# Designing a minibinder against ribosomal silencing factor RsfS

A tryptophan on a β-strand, accompanied by other aromatic and aliphatic side chains, marked the site on the target, the bacterial ribosomal silencing factor RsfS. The binder was a 64-residue miniprotein that laid two helices against this surface. All structures and binding outcomes described here were computed by a predictive model, and none was measured experimentally.

Target sequence: MAERIARLSLEKKATDVMVLDLRKISPVADFFVICTGESDVQVKAIVDHIEEELAKEKTTAWHREGYDFLRWVLLDFVDVVVHVFQPEVRAYYSLESLWGDAEITEFKDES

Starting binder sequence: MSEKEKEKEKKRKIYEKELKSVTKKMAKIVVKNAKKDPENLGEEVGPFLMFINWMADKLEKKLQ

Modelled complex:
Amino acid sequence: MAERIARLSLEKKATDVMVLDLRKISPVADFFVICTGESDVQVKAIVDHIEEELAKEKTTAWHREGYDFLRWVLLDFVDVVVHVFQPEVRAYYSLESLWGDAEITEFKDES
Amino acid sequence: MSEKEKEKEKKRKIYEKELKSVTKKMAKIVVKNAKKDPENLGEEVGPFLMFINWMADKLEKKLQ
């Protein structure tokens, strides 16, 4: 699921896409998927695409936060939690550094 | 105390410790940046509270 979501974000031109493996580190989730959209419009496009494509696979987020403001949107799929940031908010919190021991896999758009 | 209740209490302590640690780290980030740029304090508290409230609710539900 985490890799699927990471690739879905790339389809909407998300940048700095990474997956953090939290399984041995935190009870909060198995994986975080973290990515960047440059604007409100792009963040909304990334989030909507992820939700729409996973719904076709009968998967719906258990919880969604931040969608009204589109600066940091959180999609909670229980074992996988997705974070879609605008660049300034991502740099400010450096969420990935809070779990610095997590294994990180980067995803890039390859053509 | 039953074994089931003892195990639930162990998980609660682990979850509370994790939440406290993350809350402290994020609060330090907000305080540090507020000293540099006090005009942004209101804007940065909102996303912080959103995340901490989400994390608290999620961990509590995992205990149920």

Each round made one or more mutations in the template, meaning the best binder so far, and the variant was ranked against that template.

## Round 1: Phe51→Asn

Phe51, on the binder's second helix, sat among target residues Trp72, Leu74, His83, Leu95 and Trp99. With asparagine in its place, predicted binding was reduced, and the starting design remained the template. Asn51 reached only Trp72 of that group, and binder residues Pro47, Met50 and Trp54 also lost contacts. A small polar amide probably could not fill this largely hydrophobic pocket.

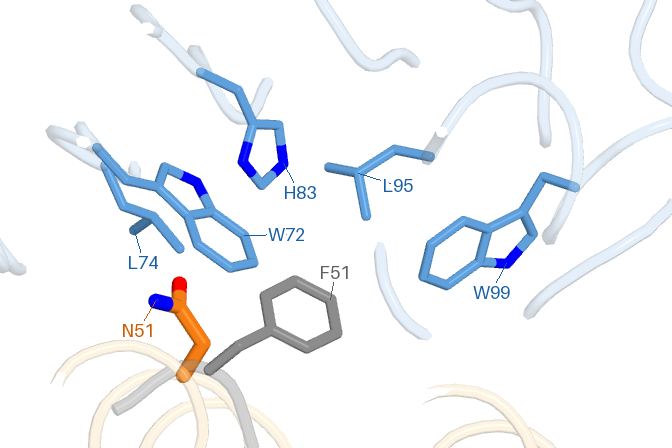
Phe51→Asn is shown with the old side chain in gray, the new one in orange, and target residues Trp72, Leu74, His83, Leu95 and Trp99 in blue. Each close-up shows one of several predicted models, with close polar atoms joined by dashes; the text follows the consensus of the predictions, so the two can differ.

## Round 2: Glu43→Asp + Phe48→Asn + Phe51→Trp

In the template, Glu43 grazed target Arg71, Phe48 lay against target Tyr93 and made a backbone hydrogen bond to it, and Phe51 filled its pocket. The triple mutant ranked worse and was dropped. It could not be placed on the target with confidence, so its contacts were unknown. Crowding by the larger tryptophan or loss of hydrophobic packing at position 48 may have contributed.

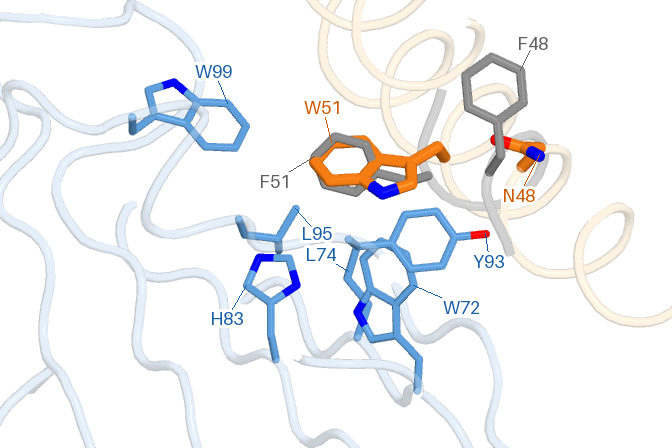
Phe48→Asn + Phe51→Trp are shown with target Trp72, Leu74, His83, Tyr93, Leu95 and Trp99.

## Round 3: Glu18→Asp

Glu18, on the binder's first helix, hydrogen-bonded to target Ser26 and Trp99 and rested against target Pro27. Shortening it to aspartate left predicted binding essentially unchanged, and the template kept glutamate. Asp18 preserved the hydrogen bonds, which suggested that a carboxylate could serve here at either length.

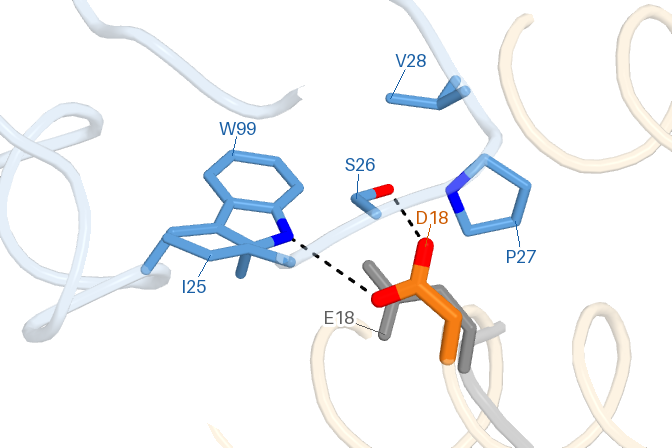
Glu18→Asp is shown with target Ile25, Ser26, Pro27, Val28 and Trp99.

## Round 4: Glu44→Met

Binder Glu44 leaned on target Tyr92 and made a backbone hydrogen bond to target Tyr93. The predicted effect of methionine was positive, and this variant became the template. Met44 kept those interactions and extended to target Glu88 and Val89, while binder Asn40 gained a hydrogen bond to Glu88. A flexible nonpolar chain probably suited this target helix better than a negative charge near its glutamate.

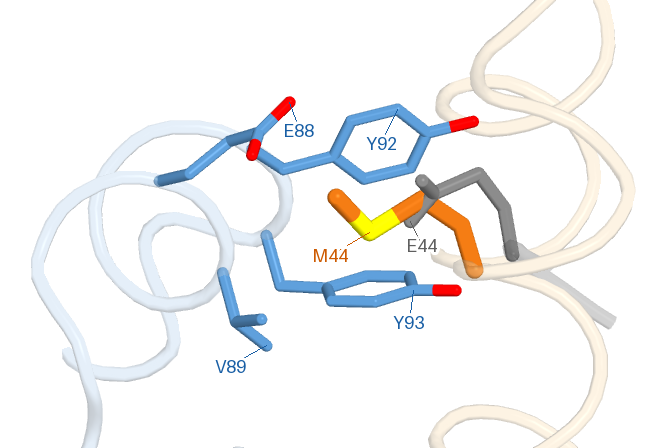
Glu44→Met is shown with target Glu88, Val89, Tyr92 and Tyr93.

## Round 5: Asn33→Phe + Trp54→Tyr

Binder Asn33 touched target Tyr92, while Trp54 covered target Val28, Phe32, Leu74, Asp76 and Val81 and hydrogen-bonded to Asp76. Together the mutations were expected to reduce affinity, and neither was kept. Phe33 still met Tyr92. Tyr54 retained the hydrogen bond and touched target His63, but lost Val28, Phe32 and Val81. The smaller ring was a plausible cause, although neither mutation was tested alone.

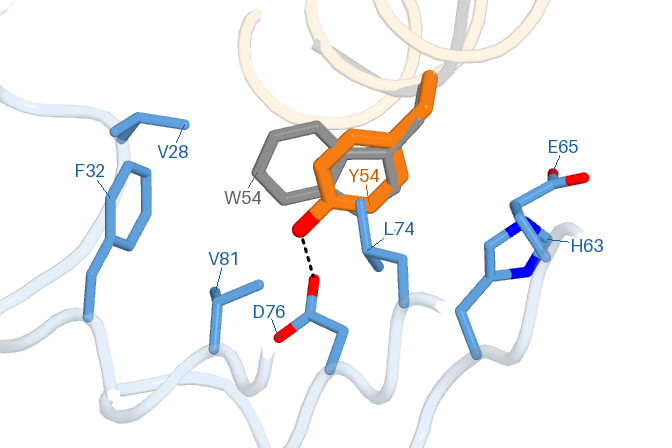
Trp54→Tyr is shown with target Val28, Phe32, His63, Leu74, Asp76 and Val81.

## Round 6: Ala27→Ile + Phe48→Met + Lys61→Met

Binder Ala27 had no consistent contact with the target, Phe48 lay on target Tyr93, and Lys61 lay on target Trp62. The combination ranked better, and all three mutations entered the template. Each methionine kept its predecessor's partner, Ile27 stayed off the interface, and binder Lys58 gained packing against target Val78. These contacts explained little. Methionine may have fitted the aromatic surfaces better, but no single mutation could be credited.

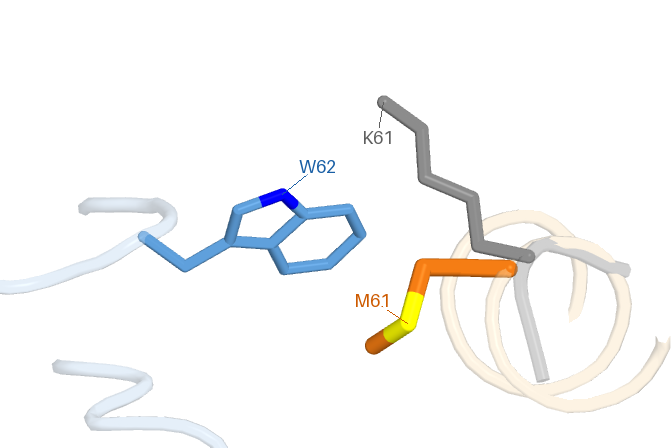
Lys61→Met is shown beside target Trp62.

## Round 7: Asn33→Ile

Binder Asn33, which touched target Tyr92, was this time mutated alone. Predicted binding was improved, and isoleucine was carried forward. Ile33 remained against Tyr92, which gained hydrogen bonds with binder Asp37 and Asn40, and binder Met44 now packed against target Tyr93. The branched hydrophobic side chain probably supported the Tyr92 ring in a position that suited its polar partners.

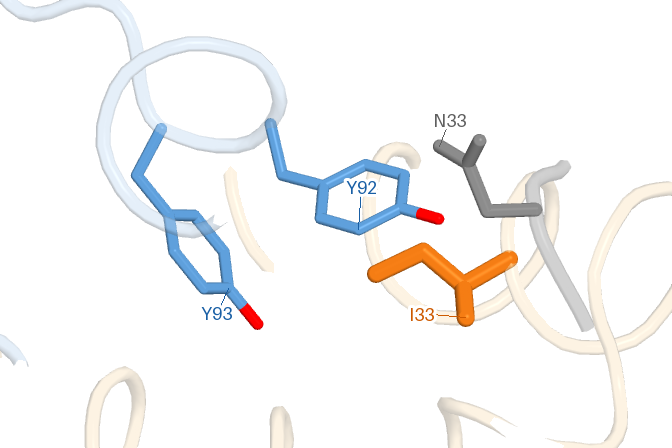
Asn33→Ile is shown with target Tyr92 and Tyr93.

## Round 8: Glu18→Lys

This mutation reversed the charge of binder Glu18, the hydrogen-bond partner of target Ser26 and Trp99. The predicted effect was strongly negative, so glutamate stayed. Lys18 lost those bonds and only brushed target Ile25 and Pro27. Since aspartate had been tolerated, the position appeared to need an acceptor for the serine hydroxyl and indole NH, a role that lysine's ammonium group cannot play.

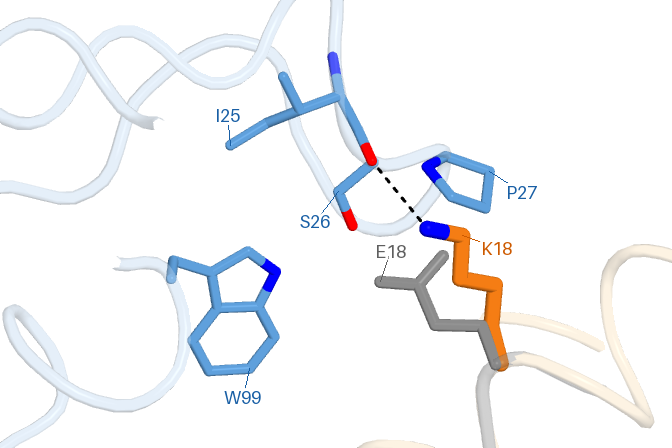
Glu18→Lys is shown with target Ile25, Ser26, Pro27 and Trp99.

## Round 9: Met44→Phe + Pro47→Asn + Met61→Lys

Binder Met44 contacted target Val89, Tyr92 and Tyr93, Pro47 met target Trp72, and Met61 met target Trp62. The variant ranked worse and was set aside. Phe44 and Asn47 kept and extended the old contacts, but Lys61 had no stable partner. Binder Asp37 and Asn40 lost their hydrogen bonds to Tyr92, and Asp37 came near the like-charged target Glu88. Any of these changes could have outweighed the added packing.

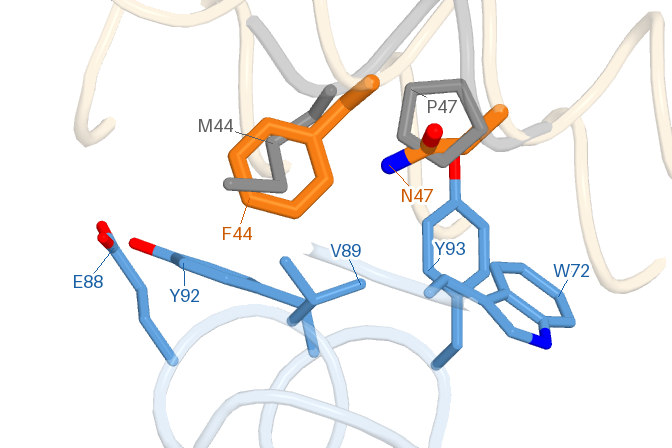
Met44→Phe + Pro47→Asn are shown with target Trp72, Glu88, Val89, Tyr92 and Tyr93.

## Round 10: Met50→Ala

Binder Met50 spanned target Glu65 and Trp72. Trimming it to alanine reduced predicted binding, and the template was retained. Ala50 still touched Glu65 but no longer reached Trp72, and the neighbouring binder Phe51 lost contact with target Leu95. Methionine's length was probably needed to help cover the tryptophan ring.

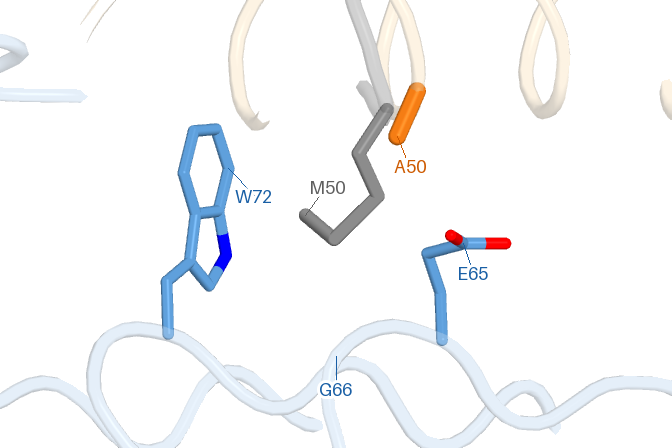
Met50→Ala is shown with target Glu65, Gly66 and Trp72.

## Round 11: Lys25→Phe + Asp37→Glu

Binder Lys25 rested on target Leu98, and Asp37, in the binder's loop, hydrogen-bonded to target Tyr92. The pair had a negative predicted effect and was discarded. Phe25 stayed on Leu98, and Glu37 both bonded to and packed against Tyr92, but binder Asn40 lost its own bond to that tyrosine. The longer acid may have disturbed the loop, though the contacts did not establish which mutation was responsible.

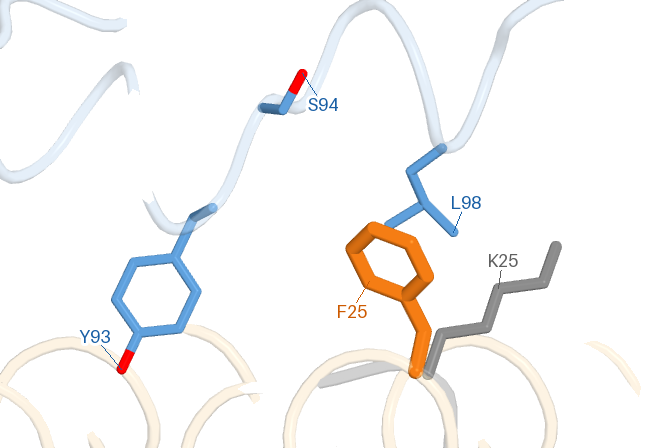
Lys25→Phe is shown with target Tyr93, Ser94 and Leu98.

## Round 12: Met48→Leu

Leucine replaced binder Met48, which lay against target Tyr93. The mutation was expected to reduce affinity, so methionine remained. Leu48 touched the same tyrosine and nothing changed elsewhere, leaving the result unexplained by the contacts.

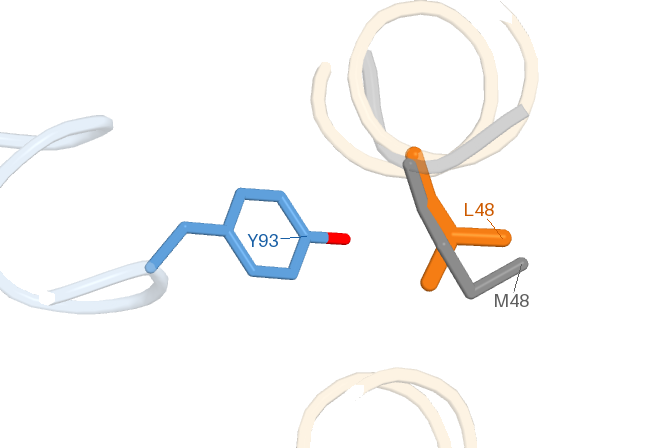
Met48→Leu is shown beside target Tyr93.

## Round 13: Pro47→Leu + Leu59→Phe

Binder Pro47 touched target Trp72, and Leu59 sat on the target loop at Pro27 and Val28. With both mutations, predicted binding was improved, and the variant became the template. Leu47 bridged target Trp72 and Val89, Phe59 kept the loop contacts, and binder Glu43 settled against target Arg71. Some interactions were lost, including the bond between binder Glu18 and target Trp99. Replacing a proline within a helix, the reach of leucine or the broader ring at position 59 could each have helped, but their effects were not separated.

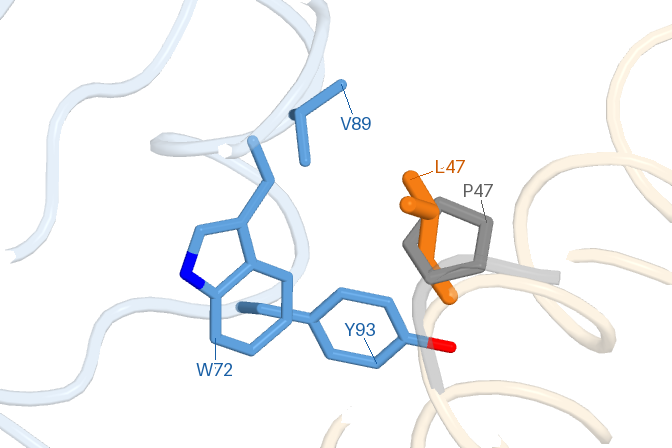
Pro47→Leu is shown with target Trp72, Val89 and Tyr93.

## Round 14: Trp54→Leu

Binder Trp54 now covered target Val28, Phe32, His63, Leu74, Asp76 and Val81, still hydrogen-bonding to Asp76. The leucine variant ranked far worse and was not kept. Leu54 reached only Leu74. Hydrophobic character alone was apparently insufficient without the indole's broad face and NH donor.

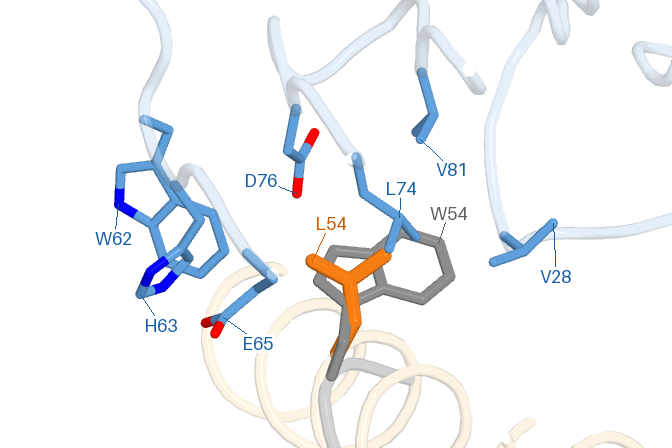
Trp54→Leu is shown with target Val28, Trp62, His63, Leu74, Asp76 and Val81.

## Round 15: Trp54→Glu

The same binder tryptophan, spread over the target strands and bonded to target Asp76, was changed to glutamate. Predicted binding was greatly reduced, and Trp54 stayed. The model gave no reliable placement of this variant, so no contacts could be read. A carboxylate would be expected to repel Asp76 and to be costly to bury among nonpolar residues.

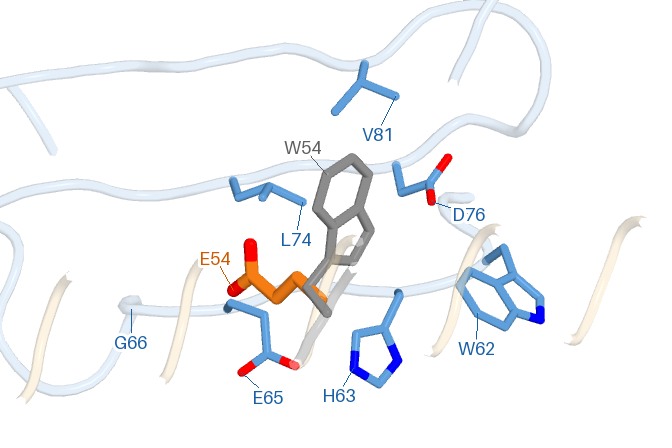
Trp54→Glu, laid onto the template's pose, is shown with target Trp62, His63, Glu65, Leu74, Asp76 and Val81.

## Round 16: Leu47→Met

Binder Leu47 lay between target Trp72 and Val89. The predicted effect of methionine here was negative, and leucine was retained. Met47 had the same partners, while binder Met48 gained interactions with target Tyr93 and binder Ile29 lost contact with target Tyr92. This exchange offered no clear explanation, although the less flexible leucine may have fitted more snugly.

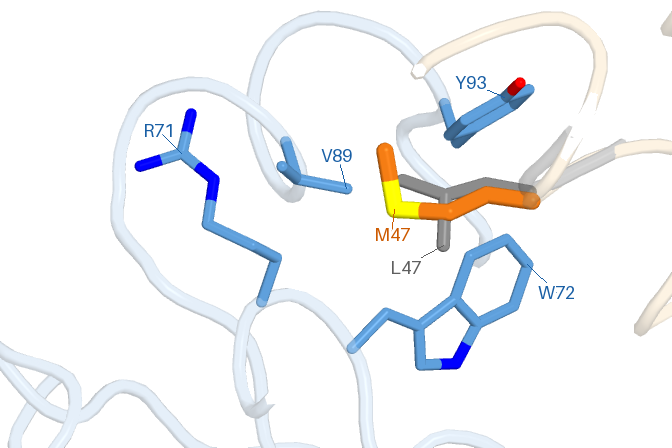
Leu47→Met is shown with target Arg71, Trp72, Val89 and Tyr93.

## Round 17: Glu43→Met

Binder Glu43 lay against target Arg71 and formed a salt bridge with it. Predicted binding was about the same with methionine, and the template did not change. Met43 touched target Phe69 instead, and binder Asp37 moved near the like-charged target Glu88. Either the salt bridge contributed little, or the new nonpolar contact may have offset its loss.

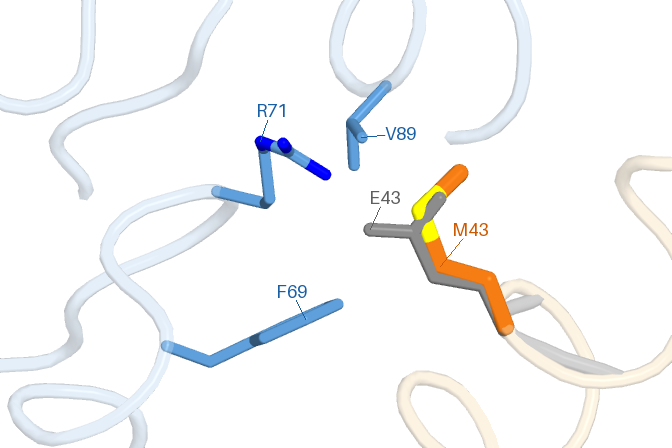
Glu43→Met is shown with target Phe69, Arg71 and Val89.

## The final design

The best design was the template from round 13, which carried Ala27→Ile + Asn33→Ile + Glu44→Met + Pro47→Leu + Phe48→Met + Leu59→Phe + Lys61→Met. It ranked far better than the starting design, and its interface was predicted with confidence.

Final binder sequence: MSEKEKEKEKKRKIYEKELKSVTKKMIKIVVKIAKKDPENLGEMVGLMLMFINWMADKFEMKLQ

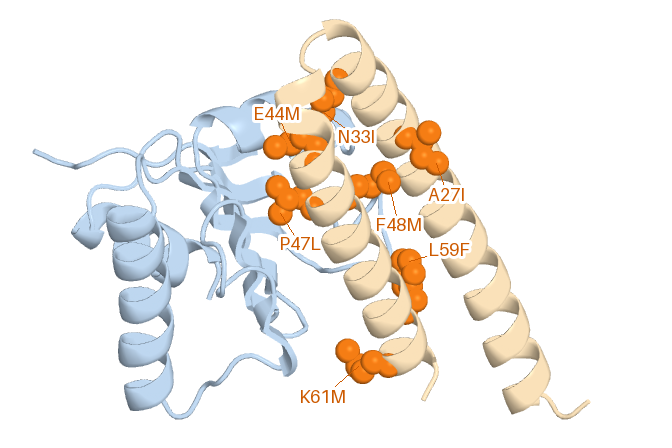
The final complex is shown with the target in pale blue, the binder in pale orange, and side chains that differ from the start as orange spheres.

## What RsfS wanted from a binder

The predictions favored a hydrophobic core on the binder's second helix. Trp54 covered the target strands and bonded to target Asp76, Phe51 filled the pocket beside target Trp72 and Leu74, and Met50 helped cover Trp72. On the first helix, they favored a carboxylate at position 18, either glutamate or aspartate, facing target Ser26.

Around that core, nonpolar side chains were preferred against target Tyr92 and Tyr93, with binder Met44 and Ile33 each improving predicted binding on its own. Shape also seemed to matter, since leucine ranked above methionine at binder position 47 and the order was reversed at 48. Binder Ile27, Phe59 and Met61 were supported only in combinations, and position 43 accepted glutamate or methionine.

The predictions weighed most heavily against leucine or glutamate at binder position 54 and lysine at 18. They also disfavored a small polar residue at 51 and a side chain at 50 too short to reach target Trp72.